Tuning a nanobody against ribosomal protein uL24

A proline on a loop is the landmark of this site on uL24, a protein of the bacterial large ribosomal subunit, and nearby strands add several charged side chains. All structures and outcomes here come from computation, and no affinity has been measured.

Target sequence: MRKIRKGDEVVVIAGKDKGRRGTVLRVVDDERVVVEGINKVKKHQRPNPLKGTTGGIIEKEMPIHVSNVAIFNPHTQKPDRVGFKILEDKRKVRYFKSNGEVIDV

Starting nanobody: QVQLVETGGGLVQAGGSLRLSCATSGFDVSKAATGWYRQAPGKERELVASITRLGRILYADSVKGRFTISRDNAKNTISLEMNSLKPDDTAVYYCNIGKPGDPDNNNWGQGTQVTVSS

Predicted starting complex, target first:
């Protein structure tokens, strides 16, 4: 069960973007995620008239290792750790370890 | 530059209702996590409600069922409808935007006072 999922708010905790916050746009695999506004690189995009692209230099978010991010806890406004617990209705949910609040509501 | 202006605060009797509004400029609210926080005298600022960019809403336990956060993308505003107000809800209320990639994570308004009398 993954600790970091699409749509999560996360904080970068290591590397060049340390301290920056963003939304997980997608989970690439077990180890990598793409976070909006994070790890942007400049790429030369070839023109594609059929798709309406003119080409040139664009910025694109590239994957980062999941160990470099932490869930953002809006209650504390700080990065936090993810725990798992089973609710009374048998759903397994994520919770913020610092204050016990459920993430998956 | 992101700017946030809270309005709608005031004095209200217990059991009453208020609707707070946060006018935003310099950023599209649909592209950010947003929220309302409050700070009573002598206390730390605490979460009231938040909306993630993709629409997940969280409420503080103390306000669940009484408050409703919403986001109006066309007006670029964030709102908090407060019903069944209690004296313990008395605080300065602040709106907040978590802009993607922003290194300071601190886009706050100046706040609006809510006072609930018994």

Numbering is sequential along each chain, with no antibody scheme. At the start, the binder's Y37, L47 and L58 gather around that proline, target P74, while CDR3 runs beside target R20 and R21. Each design changes the current lead, initially the starting nanobody, and is compared with it.

1. S to A at position 50, in CDR2, is expected to hurt badly. The serine only grazes target P74, yet with alanine the nanobody cannot be placed reliably. So light a contact does not explain this, though the hydroxyl may support the binder's own structure.

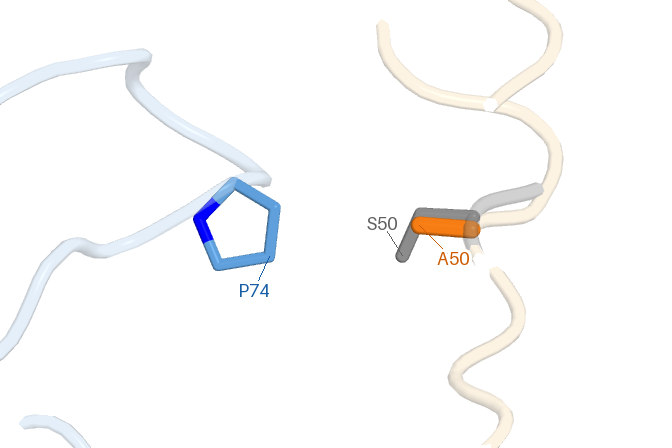
S to A at position 50 beside target P74, with the old side chain in gray, the new one in orange and target residues in blue. Dashes in these pictures mark polar contacts in a single prediction; the discussion ignores those that don't recur across predictions.

2. With A to M at position 33, in CDR1, predicted binding is improved. Alanine rests only against target E9, whereas methionine also reaches F72 and P74. Its long, flexible side chain probably covers nonpolar surface that a methyl group cannot. This becomes the current lead.

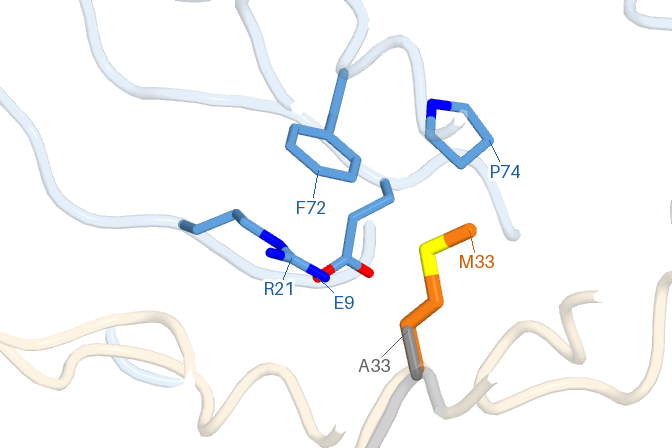
A to M at position 33, with target E9, R21, F72 and P74.

3. M to Y at position 33 leaves predicted binding essentially unchanged. Tyrosine meets the same target E9, F72 and P74, suggesting that reach matters more than side chain type. Elsewhere, binder L54 picks up target T23, while binder L58 loses target H75 and binder N105 loses target R21. M33 stays.

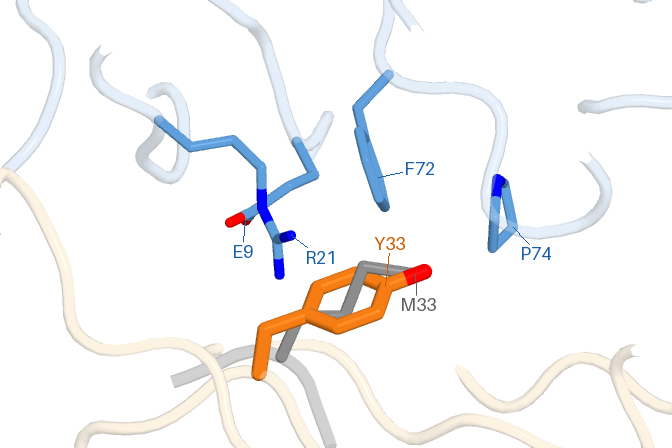
M to Y at position 33, with target E9, R21, F72 and P74.

4. N to L at position 106, in CDR3, is expected to hurt. Asparagine hydrogen bonds to target R21 and Q77, while leucine has no polar group to offer and finds no lasting contact. Binder Y37 also loses its bond to Q77, and P103 and N105 lose their hold on target R20 and R21. New backbone bonds from binder D102 and D104 to target R21 and G19 apparently fail to compensate, so N106 is kept.

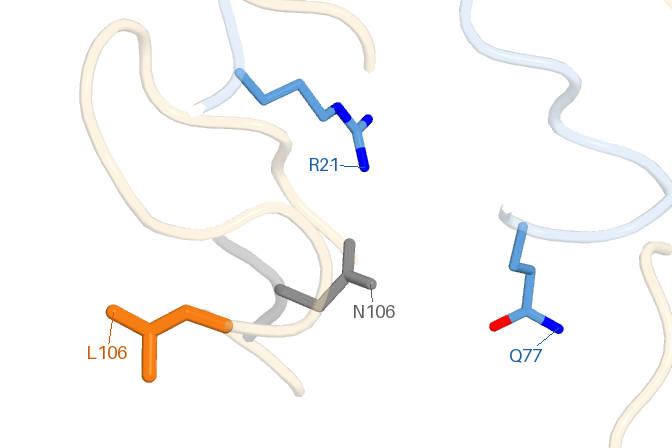
N to L at position 106, with target R21 and Q77.

5. After R to S at position 56, in CDR2, predicted binding is reduced. Arginine forms a salt bridge with target D8, and the short serine makes no persistent contact. The bridge seems worth more than any repulsion from nearby target R94, and the lead retains R56.

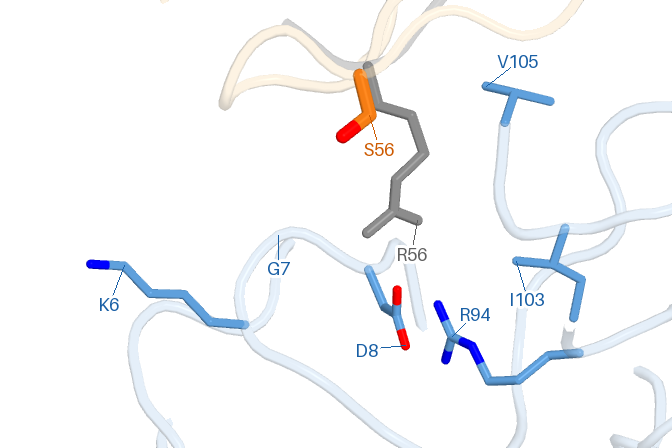
R to S at position 56, with target D8, R94 and their neighbors.

6. S to E at position 50 sharply reduces predicted binding. The serine's faint contact with target P74 again gives way to a complex with no dependable arrangement. A charge beside proline could be costly, but alanine fails too, so the position may need something both small and polar. Serine remains.

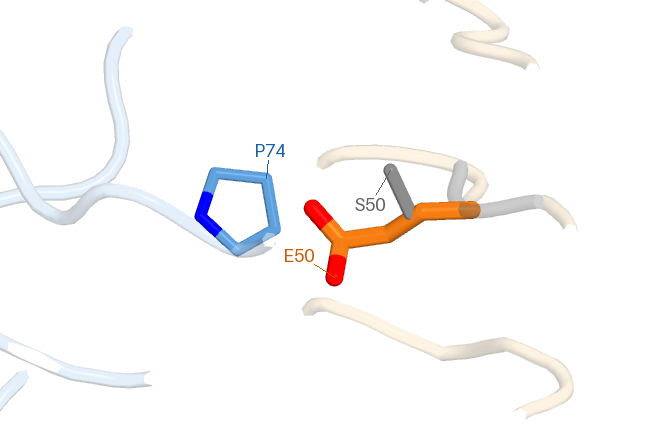
S to E at position 50 near target P74, with the variant laid onto the earlier design's pose.

7. L to F at position 54, in CDR2, is expected to help. Both residues lie against target K6 and G7, so no new partner accounts for the gain. A flat ring may simply fit better over the exposed glycine backbone and the lysine's hydrocarbon stem. F54 joins M33 in the current lead.

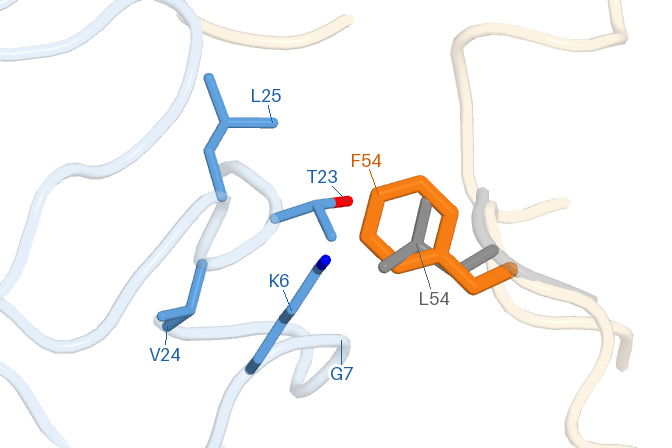
L to F at position 54, with target K6, G7 and the T23 to L25 stretch.

8. With G to D at position 101, in CDR3, predicted binding is reduced. Glycine uses its backbone to hydrogen bond with target R20 and the backbone of R21. Aspartate trades those bonds for a salt bridge to R20, and binder P100 loses target E36. The charge pair appears a poor substitute for a close backbone fit, and the change is dropped.

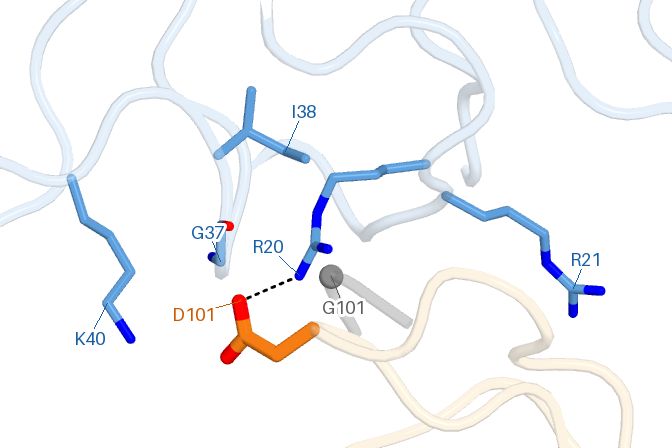
G to D at position 101, with target R20, R21, G37, I38 and K40.

9. T to V at position 52, in CDR2, is expected to hurt. Both side chains only brush target G7, so the contacts offer no explanation. Valine has nearly the same shape but lacks the hydroxyl, which may help organize the loop. T52 stays.

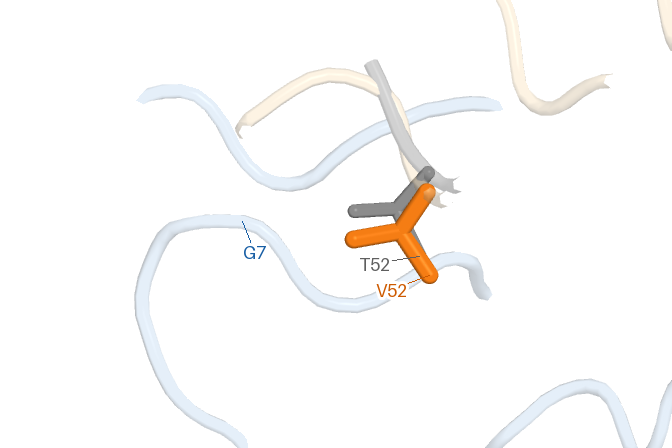
T to V at position 52, beside target G7.

10. G to Q at position 98, in CDR3, greatly reduces predicted binding. Glycine makes only marginal contact with target E9 and R21, whereas glutamine hydrogen bonds to R21 and presses against it and F72. Despite these additions, the side chain may crowd the interface or deny the loop a shape that glycine allows. The lead keeps G98.

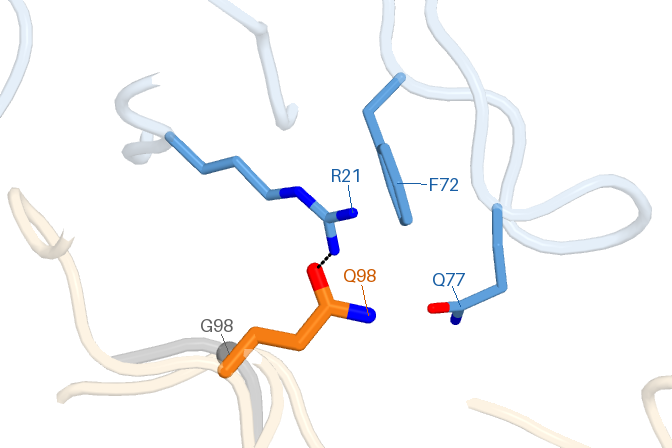
G to Q at position 98, with target R21, F72 and Q77.

11. After N to W at position 105, in CDR3, predicted binding is about the same. Asparagine skims target G19 and R21, while tryptophan hydrogen bonds to the G19 backbone and lies against R20, R21 and F72. The contacts do not show why this brings no gain, and the change is not carried forward.

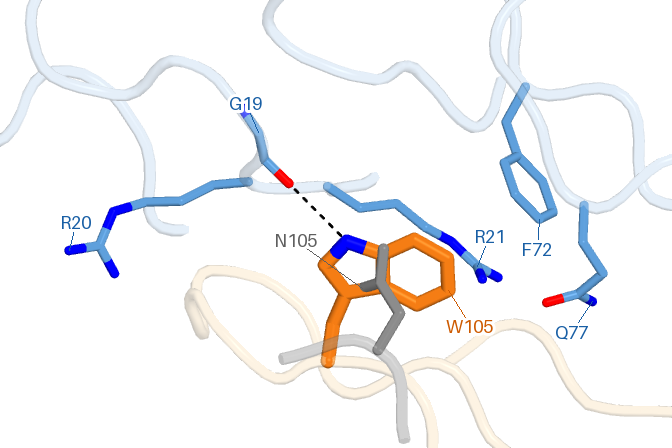
N to W at position 105, with target G19, R20, R21, F72 and Q77.

12. T to I at position 52 reduces predicted binding. Even this longer side chain gets no more than threonine's glancing contact with target G7. Isoleucine and valine both keep the branched shape and remove the hydroxyl, which points to that group as the useful feature. Threonine is retained.

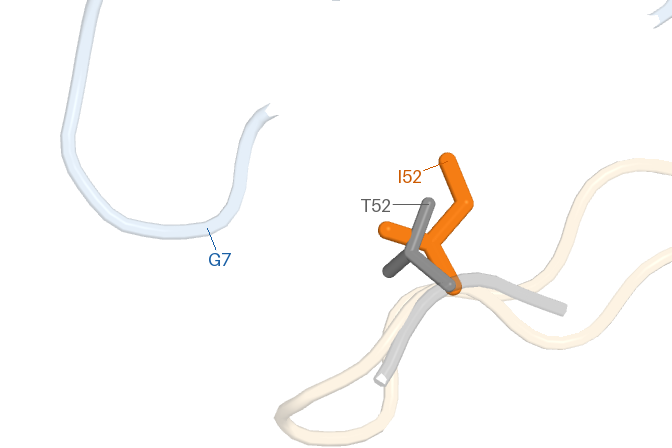
T to I at position 52, beside target G7.

13. L to Y at position 58, in CDR2, is expected to help. Leucine contacts target P74 and H75. Tyrosine gives up H75 but spans P74, F96, I103 and V105, and hydrogen bonds to the I103 backbone. A ring with a polar tip seems well matched to this hydrophobic patch, even though binder Y37 loses its hydrogen bond to target Q77 and binder W108 loses its contact there. Y58 enters the current lead.

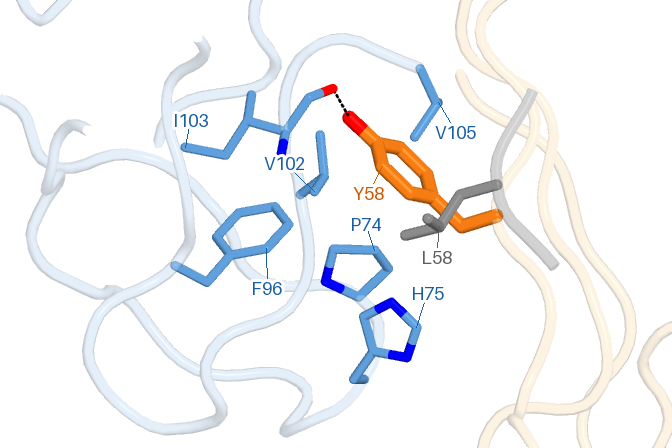
L to Y at position 58, with target P74, H75, F96, V102, I103 and V105.

14. With Y to M at position 58, predicted binding is reduced. Methionine still covers target P74, F96 and I103, but loses V105 and the backbone hydrogen bond. Binder Y37 and W108 recover their interactions with target Q77, evidently to too little effect. Tyrosine stays, though its ring and hydroxyl cannot be credited separately.

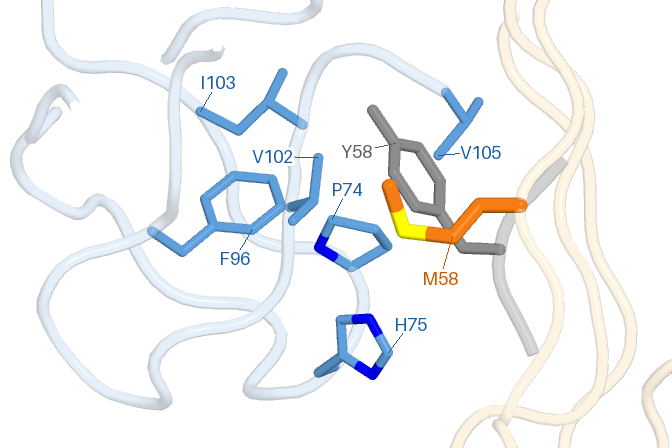
Y to M at position 58, with target P74, H75, F96, V102, I103 and V105.

15. G to Y at position 101 is expected to hurt. Tyrosine settles against target E36 and G37, and binder N106 gains a hydrogen bond to target R21, but glycine's backbone bonds to R20 and R21 disappear. Aspartate loses them too, suggesting that a side chain here disturbs the backbone pairing. G101 remains.

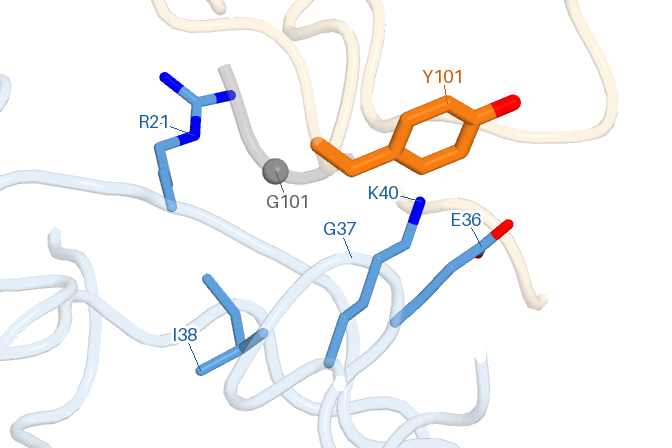
G to Y at position 101, with target R21, E36, G37, I38 and K40.

16. P to N at position 100, in CDR3, makes no clear difference to predicted binding. Proline leans on target E36. Asparagine contacts G22 and E36 and hydrogen bonds to E36 and to both the side chain and backbone of T23, which binder F54 now also touches. Losing proline's rigidity and displacing water may offset these bonds. The lead keeps P100.

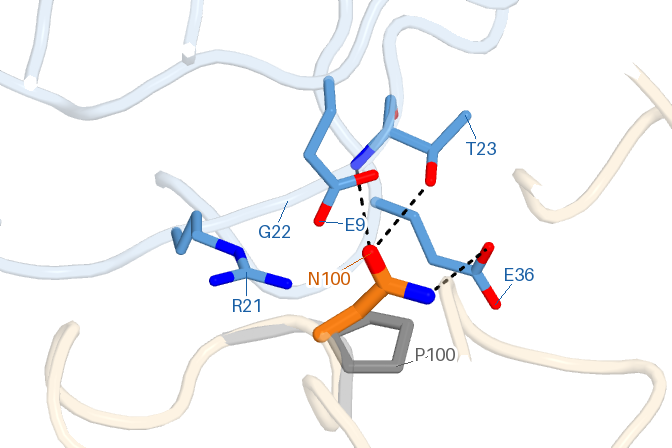
P to N at position 100, with target E9, R21, G22, T23 and E36.

The best design overall carries A to M at position 33, L to F at position 54 and L to Y at position 58. Its predicted binding is much improved over the start, and its interface is modelled with confidence.

Final nanobody: QVQLVETGGGLVQAGGSLRLSCATSGFDVSKAMTGWYRQAPGKERELVASITRFGRIYYADSVKGRFTISRDNAKNTISLEMNSLKPDDTAVYYCNIGKPGDPDNNNWGQGTQVTVSS

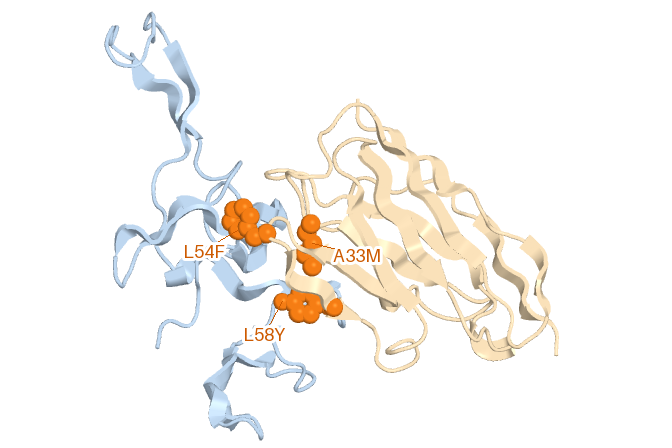
The whole final complex, with the target in pale blue, the binder in pale orange and side chains that differ from the start as orange spheres.

For this target, the predictions favor large side chains at a few binder positions: methionine or tyrosine at 33 to reach target F72 and P74, phenylalanine at 54 over target K6 and G7, and tyrosine at 58 across target P74, F96, I103 and V105. Around them, they favor keeping binder R56 for its salt bridge to target D8, a polar N106, and G101 for backbone bonds to target R20 and R21. In the final model, binder R53 and K64 also pair with target E36 and E101, though neither is tested by a change.

The predictions argue against replacing the binder's small, lightly engaged S50, T52 and G98, or adding a side chain at 101. Binder positions 100 and 105 tolerate the changes tried, but extra contacts there bring no predicted gain.